A binder for this site has to satisfy two kinds of chemistry at once. The surface is rich in lysine and arginine, which call for negative charge or hydrogen bonds, yet between them lie a tyrosine, prolines and a methionine, which call for nonpolar or aromatic cover. The target is the transcription termination/antitermination protein NusG from a Cloacimonadota bacterium, a member of a family that binds RNA polymerase. The binder is an antibody Fv, and its residues are numbered sequentially along each chain. Structures and outcomes alike are computed, and every verdict on binding is a prediction read from a modelled interface, not a measurement.

Target sequence: MSKRWYVIRTYSGHEKKVKDAIEHLLANNNTLKKYFGDILIPSQKTFVIRDGKKLVREKKLFPSYIIIEMEVTPETYNFVLNIPSIMNFLGPNKNPQALSKKEVNRLLGIKEYTEYTKKQERFLIDERVKIIDGAFKDFEGVVNKIDENRGKLSINVTVFGRITPVEVKYEQVESLNK

Starting antibody: VH: EVQLVQSGPELKKPGASVKVSCKASGYIFDFYFINWVRQAPGQGLEWMGWIDTSSGKPTYADDFKGRFVFSLDTSVSTAYLQISSLKAEDTAVYYCERFDNNPNWGQGTLVTVSS VL: DIQVTQSPSSLSASVGDRVTITCITSTDIEDMLNWYQQKPGKVPKLLISGADTLQPGVPSRFSGSGSGTDFTLTISSLQPEDVATYYCLQLYDDPYTFGQGTKVEIK

Structure prediction before any mutation:
């Protein structure tokens, strides 16, 4: 029973090292290991078309976050917080809050492929939008930044009660303003 | 006690290369990245990038892609910064850092490049 | 890259004065900003992590505030040993970015 999914905040760029450290330490602690399941760094494989060739790239969906399947006890809580580069669990007052079933299903159903297609869409800073493709499909948010040179947007979505910027391509979003 | 001890100052001519060492002790080396930070004389701090101590894979900030190479010798818990084709603007103090909630810094290594 | 603009570039104040240093980021970085102190000839020292969390051993006259794009380091009563250059660092996304620094002097 009662492993649930939690979000751990790390320093940006340290996600893989944190995952590896947890897995290494658990491999050497059979008593704690039974309280843990999978550790995931949410990512999306994307396809970039260049000169008629399809290239595969992998992009982290939530920089500075990892998700972990675990049973929270005083012992497992302290184990996680003593891992190098872990800042805190996400949750009220930084106490662990398990992901809802809906949130888990979205994160575990990550698409492996998004094709870039040029579109004639104009977006404004602070415009409300809906993400229509990718791992954040059906999330709603607000345009935070526009990178016209790369054809990308930063969308502020609410994830686990925190505003999280998500980088998307123009074709991955639609405006909610009419 | 966590310590990062860097190699001594270097005086080099333009076009030469230099290798700065950063020997770590007092902690599990493979659990932390080693960051490299540059400070030119009278200037601010510049983040250069890091190296993953378990895989040996470096990450560089854009301005440091090319002539700057991070490497490791894990058998002696040591990180290295190598700079090739030295230029006068490479004159700086180079710090290694174990970054986390309680960071530890090396003492810095002055590299001077002059003709 | 996330740009960090720190101001002022230098300041001179009397002992006991309240000193305020600001960092403004080009994008929302939540609370992912650290403050460092570098005394002349010394290595940098972390003062404040996560915008507002004072490191152990740092005097309580230092405080940090802000989130999003606007961040402030305050020294409530400047002391002679606070003569240093202060840097903010965004660690929201790589590459990490230092502010340009603020040199604090006693007049």
């Amino acid at each position: 029973m009662s492993k649930r999914w939690y979000v751990i905040r790390t320093y940006s760029g340290h996600e893989k090292k944190v995952k590896d450290a947890i897995e290494h330490l658990l491999a050497n602690n059979n008593t704690l290991k039974k309280y843990f399941g999978d550790i995931l760094i949410p990512s999306q494989k994307t396809f970039v078309i260049r000169d008629g060739k399809k290239l595969v790239r992998e992009k982290k969906l939530f920089p500075s976050y990892i998700i972990i399947e675990m049973e929270v006890t005083p012992e497992t809580y302290n184990f996680v917080l003593n891992i190098p580069s872990i800042m805190n669990f996400l949750g009220p007052n930084k106490n662990p809050q398990a992901l809802s079933k809906k949130e888990v299903n979205r994160l575990l159903g990550i698409k492996e492929y998004t094709e870039y297609t040029k579109k004639q869409e104009r977006f404004l800073i602070d415009e409300r939008v809906k993400i229509i493709d990718g791992a954040f499909k059906d999330f709603e948010g607000v345009v935070n930044k526009i990178d016209e040179n790369r054809g990308k947007l930063s969308i502020n979505v609410t994830v686990f009660g925190r505003i999280t910027p998500v980088e998307v391509k123009y074709e991955q979003v639609e405006s909610l303003n009419k | 006690e966590v310590q990062l001890v860097q190699s001594g100052p270097e005086l080099k001519k333009p076009g030469a290369s230099v290798k700065v060492s950063c020997k770590a002790s007092g902690y599990i080396f493979d659990f932390y990245f080693i960051n490299w930070v540059r400070q030119a004389p009278g200037q601010g701090l510049e983040w250069m990038g890091w190296i993953d101590t378990s895989s040996g894979k470096p990450t560089y900030a854009d301005d440091f892609k090319g002539r700057f190479v991070f490497s490791l010798d894990t058998s002696v818990s040591t990180a290295y910064l190598q700079i090739s084709s030295l230029k006068a603007e490479d004159t700086a103090v180079y710090y290694c850092e174990r970054f986390d909630n309680n960071p530890n810094w090396g003492q810095g290594t002055l590299v001077t490049v002059s003709s | 890259d996330i740009q960090v603009t720190q101001s002022p570039s230098s300041l001179s104040a009397s002992v006991g004065d309240r000193v305020t240093i600001t960092c403004i980021t080009s994008t929302d970085i939540e609370d992912m900003l650290n403050w460092y102190q570098q005394k002349p000839g010394k290595v940098p020292k972390l003062l404040i992590s996560g915008a507002d969390t004072l490191q152990p051993g740092v005097p309580s006259r230092f405080s940090g505030s802000g989130s999003g794009t606007d961040f402030t380091l305050t020294i409530s009563s400047l002391q002679p040993e606070d003569v240093a250059t202060y840097y903010c660092l965004q660690l929201y996304d790589d590459p990490y970015t230092f502010g340009q620094g603020t040199k604090v002097e006693i007049k």

In the starting model, VH covers the target's helix and nearby loops: Asp52 forms a salt bridge with target Lys17, Phe33 lies against His14 and Lys17, and Phe99 against Tyr11 and His14. VL brings Glu30 and Asp31 to target Arg9, and Leu91 to Tyr11.

The first step makes two VH mutations, Tyr32 to Met and Phe33 to Ile. The result is a poorer predicted binder, so the start remains the best design so far. Tyr32 sits on target Pro84, and Phe33 on His14 and Lys17. The variant cannot be placed reliably, so its new contacts are unreadable. Both mutations remove an aromatic ring, which may cost cover over these residues.

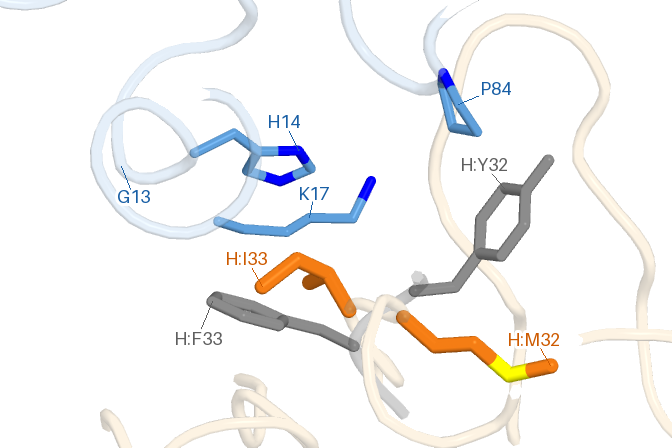
Close-up of VH Phe33 to Ile and Tyr32 to Met, with the old side chains in gray, the new ones in orange and target residues Gly13, His14, Lys17 and Pro84 in blue. Dashes in these pictures mark polar contacts in a single prediction; the text follows the consensus of the predictions, so the two can differ.

The next step turns to VL, with Met32 to Thr, Leu91 to Asp and Tyr92 to Phe. It is expected to be a weaker binder, and the start stands. Leu91 packs against target Tyr11, Met32 makes only slight contact with Arg9, Thr10 and Met87, and Tyr92 hydrogen-bonds to Ser12 through its backbone. The new pose is uncertain. One likely problem is Asp91, which puts a charge where a nonpolar side chain met a ring.

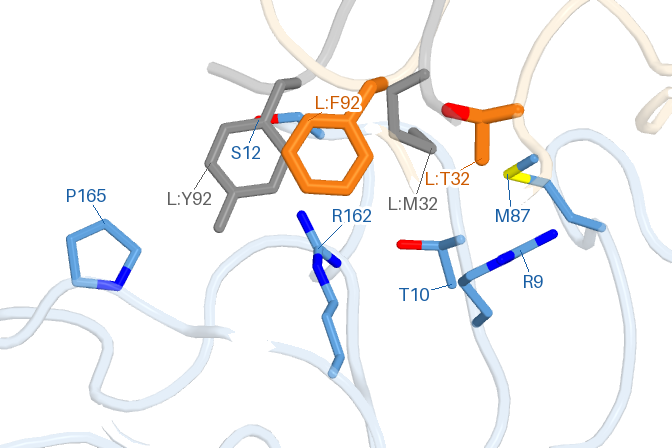
Close-up of VL Met32 to Thr and Tyr92 to Phe, with target residues Arg9, Thr10, Ser12, Met87, Arg162 and Pro165.

Now VH Asp100 becomes Leu, while in VL Asp31 becomes His and Asp93 becomes Met. Predicted affinity is lower, and nothing is carried forward. Asp31 holds a salt bridge with target Arg9; the other two aspartates only graze Tyr11 and Ser12. No trustworthy pose shows what replaces them, but three negative charges are gone from a binder facing a basic surface, a plausible reason for the drop.

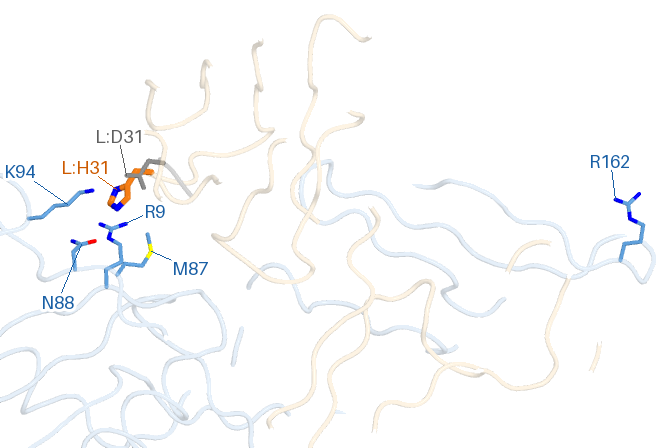
Close-up of VL Asp31 to His, with target residues Arg9, Met87, Asn88, Lys94 and Arg162.

Two VH phenylalanines change together, Phe33 to Glu and Phe99 to Leu. This pair is predicted to be damaging, and the best design so far is still the start. Glu33 might be expected to attract target Lys17, but Phe33 was also covering His14 with a nonpolar ring, and a charged side chain is a poor substitute for that. The model gives no dependable view of the new contacts, and the share owed to Leu99 is unknown.

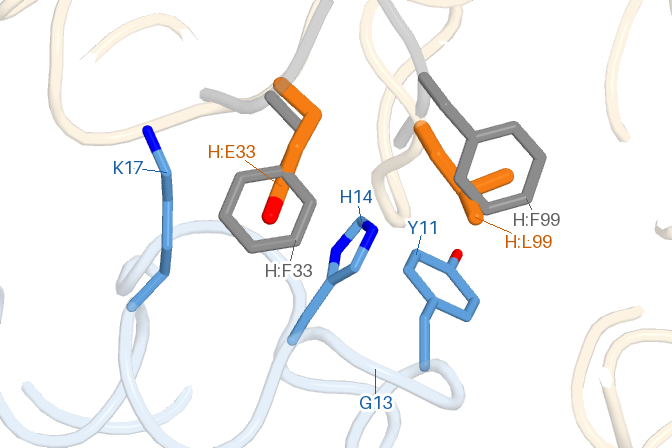
Close-up of VH Phe33 to Glu and Phe99 to Leu, with target residues Tyr11, Gly13, His14 and Lys17.

In VL, Asp28 becomes Thr and Tyr92 becomes Gly. The pair is a better predicted binder and becomes the best design so far. The contacts do not explain why: residue 28 has no steady contact before or after, and Gly92 only grazes target Ser12, where Tyr92 had a backbone hydrogen bond.

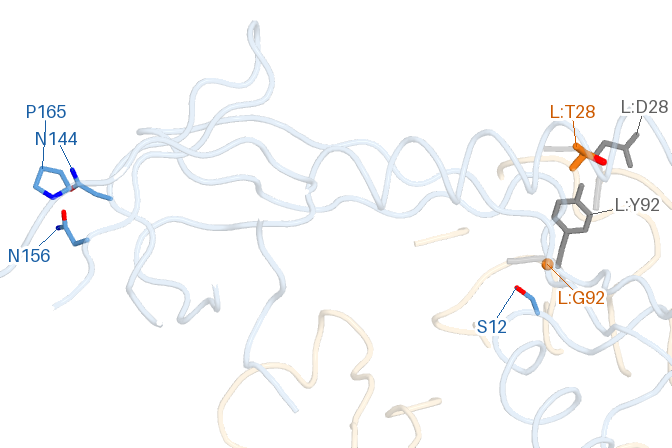
Close-up of VL Tyr92 to Gly and Asp28 to Thr, with target residues Ser12, Asn144, Asn156 and Pro165.

Three VH mutations follow: Asp30 to Thr, Tyr32 to Lys and Phe99 to Ile. Together they make a poorer predicted binder, and none is kept. Thr30 retains the backbone hydrogen bond to target Lys17. Lys32 still covers Pro84 and adds hydrogen bonds to His14 and Ser85, while Ile99 packs on Tyr11 and His14. Elsewhere, Phe33 loses Gly13 and Asn101 loses its packing on Tyr11. This mix of gains and losses does not settle the cause.

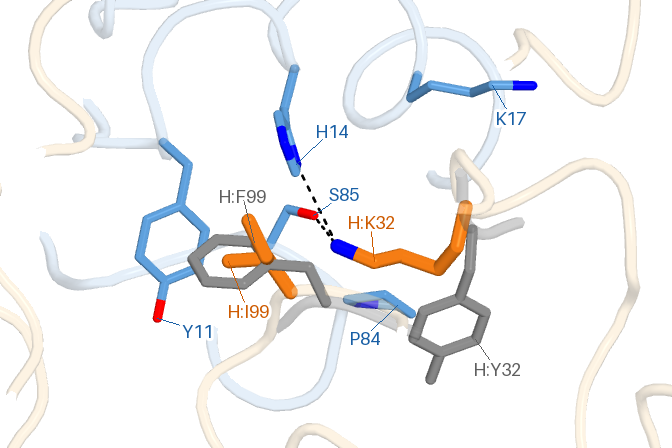
Close-up of VH Tyr32 to Lys and Phe99 to Ile, with target residues Tyr11, His14, Lys17, Pro84 and Ser85.

Here VH takes Tyr32 to Ile and Phe99 to Leu, and VL takes Asp94 to Glu. The trio is expected to be a much weaker binder and is dropped. Tyr32 had covered target Pro84, Phe99 had covered Tyr11, and Asp94 lay close to Ser12 and Gly13. The variant's pose is unreliable. Both VH changes give up a large ring for a smaller side chain, which may leave those residues less well covered.

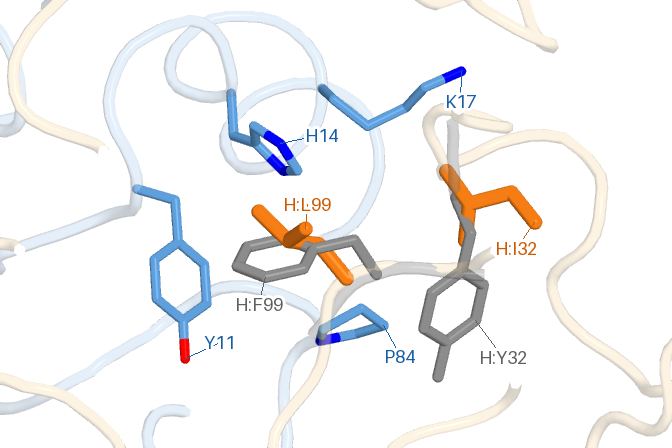
Close-up of VH Phe99 to Leu and Tyr32 to Ile, the variant laid onto the earlier design's pose, with target residues Tyr11, His14, Lys17 and Pro84.

VH Phe99 to Asn comes with VL Gly50 to Met. Predicted affinity is lower, and the best design so far is unchanged. Met50 gains contact with target Tyr11 and Met87, but VL Leu91 loses its hold on Tyr11. Asn99 still touches Tyr11, though a polar side chain probably suits that ring less well than Phe did.

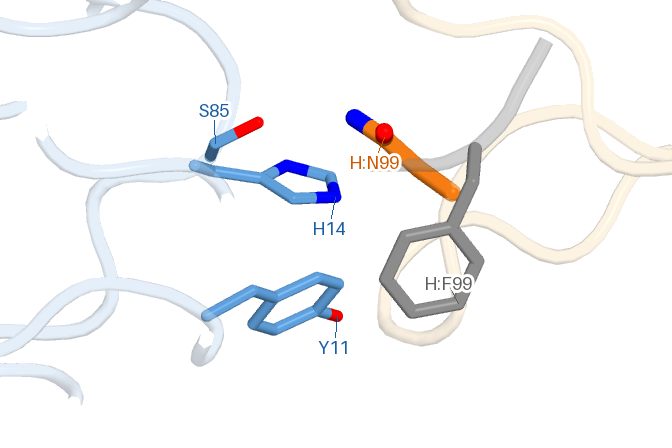
Close-up of VH Phe99 to Asn, with target residues Tyr11, His14 and Ser85.

Next, VH Phe33 becomes Asp and VL Asp31 becomes Gln. This is a far poorer predicted binder, and both changes are discarded. Phe33 was packing on target Gly13, His14 and Lys17, and Asp31 was paired with Arg9. No new contacts can be read with confidence. Gln31 carries no charge to offer the arginine, and that may be part of the cost.

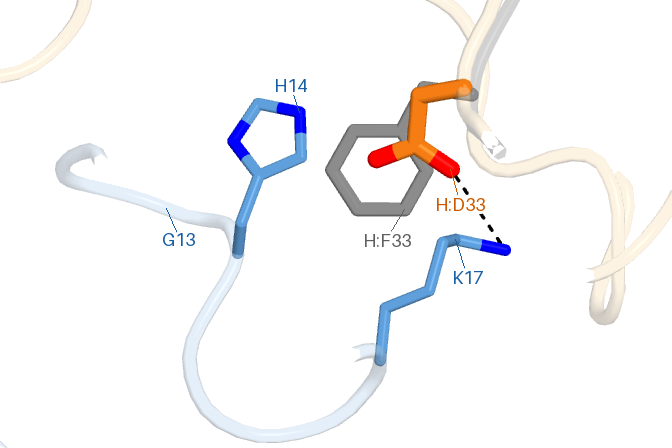
Close-up of VH Phe33 to Asp, with target residues Gly13, His14 and Lys17.

Three loop residues change at once: VH Asp100 to Ser, VH Asn101 to Gly and VL Gly92 to Asp. The combination is predicted to be severely damaging and goes no further. Asn101 had packed on target Tyr11, and its side chain had hydrogen-bonded to Tyr11 and to the backbone of Ile86. Glycine has no side chain with which to do any of this, a likely contributor, although the variant's own pose is unclear.

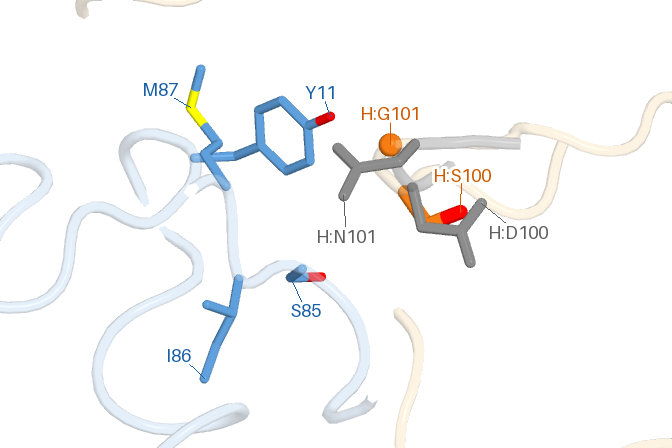
Close-up of VH Asn101 to Gly and Asp100 to Ser, the variant laid onto the earlier design's pose, with target residues Tyr11, Ser85, Ile86 and Met87.

VH Tyr32 to Asn and Asp100 to Ala are tried together. Predicted affinity is much lower, so the best design so far stays in place. Tyr32 rests on target Pro84, while Asp100 lightly meets Tyr11 and Ser85. Both replacements are smaller, so they probably reach and cover less, but the pose is too uncertain to confirm it.

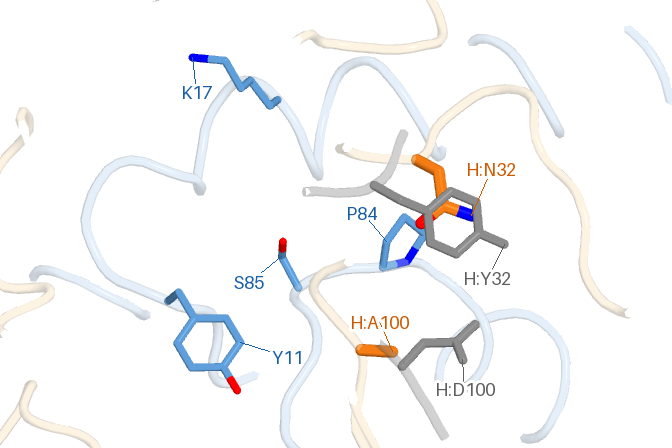
Close-up of VH Tyr32 to Asn and Asp100 to Ala, with target residues Tyr11, Lys17, Pro84 and Ser85.

Asp30 to Thr and Phe99 to Ile return in VH, now with VL Asp93 to Ser. The set is predicted to be tolerated, about level with the best design so far, and is not carried forward. Thr30 keeps its backbone hydrogen bond to target Lys17, as a bond that does not use the side chain plausibly could. Ile99 still packs on Tyr11, and Ser93 grazes Ser12 as Asp93 did. Some neighboring VH contacts disappear, including the hydrogen bond from Thr53 to Lys17, without a visible penalty.

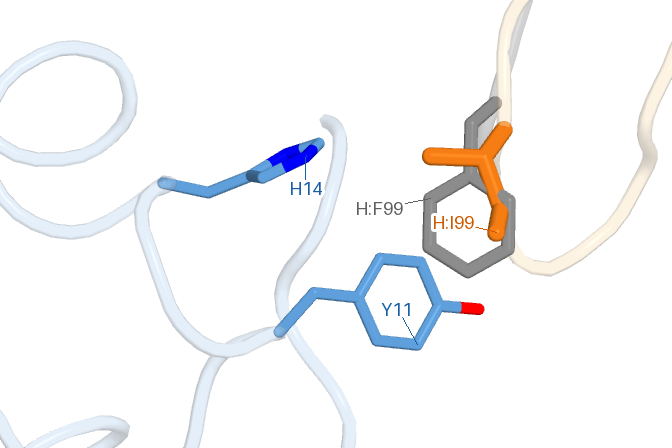
Close-up of VH Phe99 to Ile, the old binder laid onto the new pose, with target residues Tyr11 and His14.

VH Asp30 to Thr now joins VH Asn102 to Pro and VL Gly50 to Pro. The trio is predicted to be advantageous, and all three become part of the best design so far. Thr30 again keeps the backbone hydrogen bond to target Lys17, and residue 102 has no steady contact either way. Pro50 now packs on Met87, a nonpolar match that may help. Yet VH Thr53 and Asn101 lose contacts with Lys17 and Tyr11, so the contacts give only a partial account.

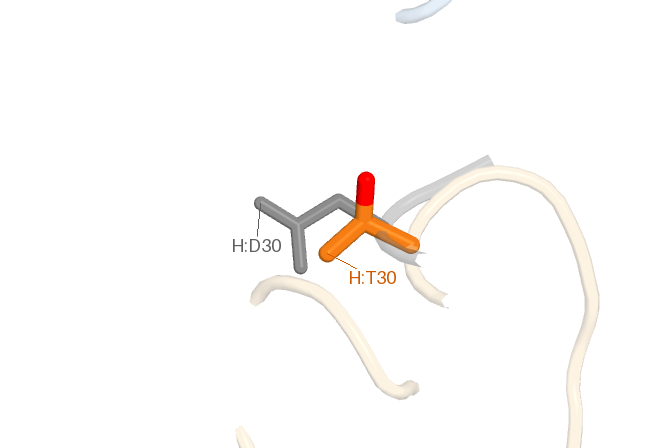
Close-up of VH Asp30 to Thr, with no target residue close enough to be drawn.

VH then takes Ile28 to Lys, Tyr32 to Lys and Phe99 to Ile. It is expected to be a far weaker binder, and none of the three is retained. That is surprising from the contacts: Lys32 packs on target Pro84 and hydrogen-bonds to Ser85, Ile99 holds Tyr11, and VL gains contacts with Tyr11 and His14. Lys28 merely grazes His24; another positive charge facing a basic target is one possible drawback.

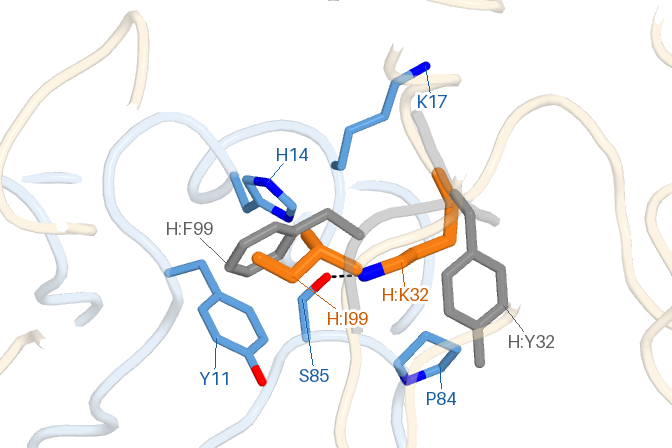
Close-up of VH Tyr32 to Lys and Phe99 to Ile, with target residues Tyr11, His14, Lys17, Pro84 and Ser85.

The same VH pair, Tyr32 to Lys and Phe99 to Ile, is now combined with VL Pro95 to Val. This time the outcome is a better predicted binder, and all three mutations enter the best design so far. Lys32 and Ile99 make the same contacts as in the previous step, so those alone cannot account for the result. Here, though, VH Asp100 gains packing on target Pro84 and hydrogen bonds to Tyr11 and Ser85, which may contribute. Val95 has no steady contact. The two steps differ by Lys28 and Val95, and either could drive the contrast.

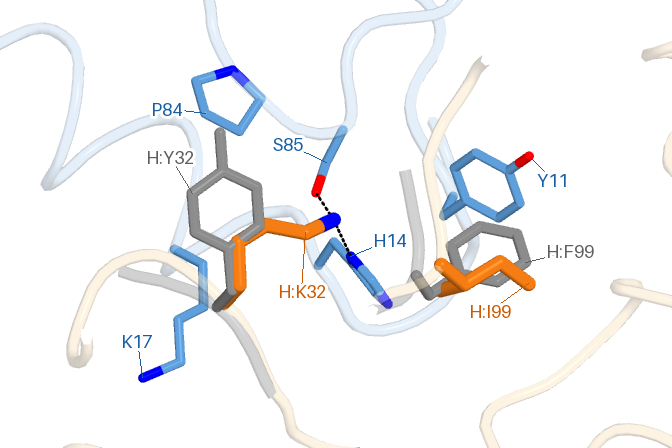
Close-up of VH Tyr32 to Lys and Phe99 to Ile, the old binder laid onto the new pose, with target residues Tyr11, His14, Lys17, Pro84 and Ser85.

In VL, Asp31 becomes Asn and Thr53 becomes Pro. The pair is predicted to be highly damaging, and neither mutation is kept. Asp31 had salt bridges with target Arg9 and Arg162, and Thr53 hydrogen-bonded to and packed on Lys94. Asn is close to Asp in size but uncharged, so lost charge pairing is a reasonable suspect; Pro53 also lacks the hydroxyl of Thr. The new pose is not dependable.

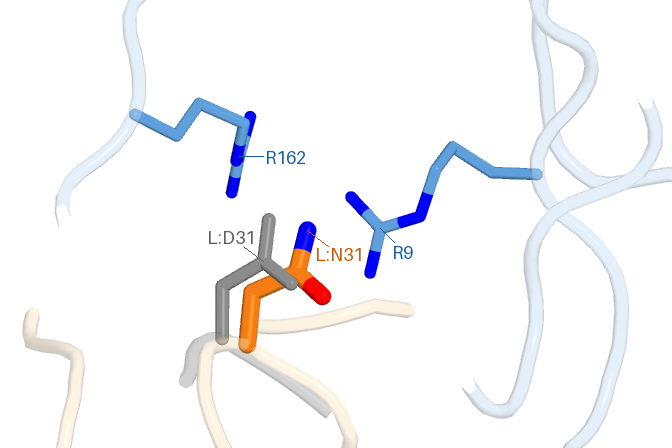
Close-up of VL Asp31 to Asn, the variant laid onto the earlier design's pose, with target residues Arg9 and Arg162.

The overall best is therefore the design that gained VH Lys32 and Ile99 with VL Val95, on top of the earlier gains. It is predicted to be a far better binder than the start, with moderate confidence in its modelled interface.

Final design: VH: EVQLVQSGPELKKPGASVKVSCKASGYIFTFKFINWVRQAPGQGLEWMGWIDTSSGKPTYADDFKGRFVFSLDTSVSTAYLQISSLKAEDTAVYYCERIDNPPNWGQGTLVTVSS VL: DIQVTQSPSSLSASVGDRVTITCITSTTIEDMLNWYQQKPGKVPKLLISPADTLQPGVPSRFSGSGSGTDFTLTISSLQPEDVATYYCLQLGDDVYTFGQGTKVEIK

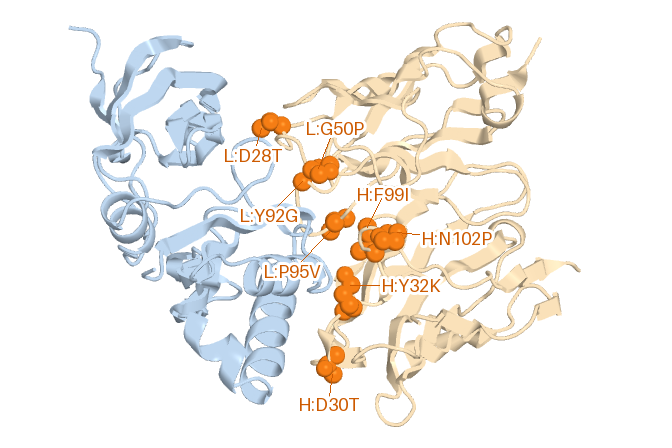
The whole final complex, with the target in pale blue, the binder in pale orange and the side chains that differ from the start as orange spheres.

What, then, does this target want from a binder? The predictions favor negative charge facing its basic patches. VH Asp52 pairs with target Lys17, VL Glu30 with Arg9, and VL Asp31 with Arg9 and Arg162. Replacing Asp31 with His, Gln or Asn accompanied a poorer prediction each time, though always alongside other mutations.

They also favor an aromatic side chain at VH 33, over target Gly13, His14 and Lys17; Ile, Glu and Asp there all came with losses. Around Tyr11, VL Leu91 and VH Asn101 look worth keeping, and VH 99 should be mainly nonpolar: Phe serves, and Ile can, depending on its partners, while Leu and Asn appeared only in weaker designs. At VH 32, over Pro84, Tyr or Lys can work, but Lys also appeared in two weaker designs, and Met, Ile and Asn only in weaker ones. VH Asp100 is best left alone, since Leu, Ser and Ala all came with losses. At VL 50, Pro against Met87 belongs to the best design.

What to avoid, then, is giving up acids that face arginine, putting charge in place of nonpolar cover, and trimming side chains that reach the target. Because the mutations came in groups, these are leanings, not proofs, and contact counting alone would have misjudged several steps.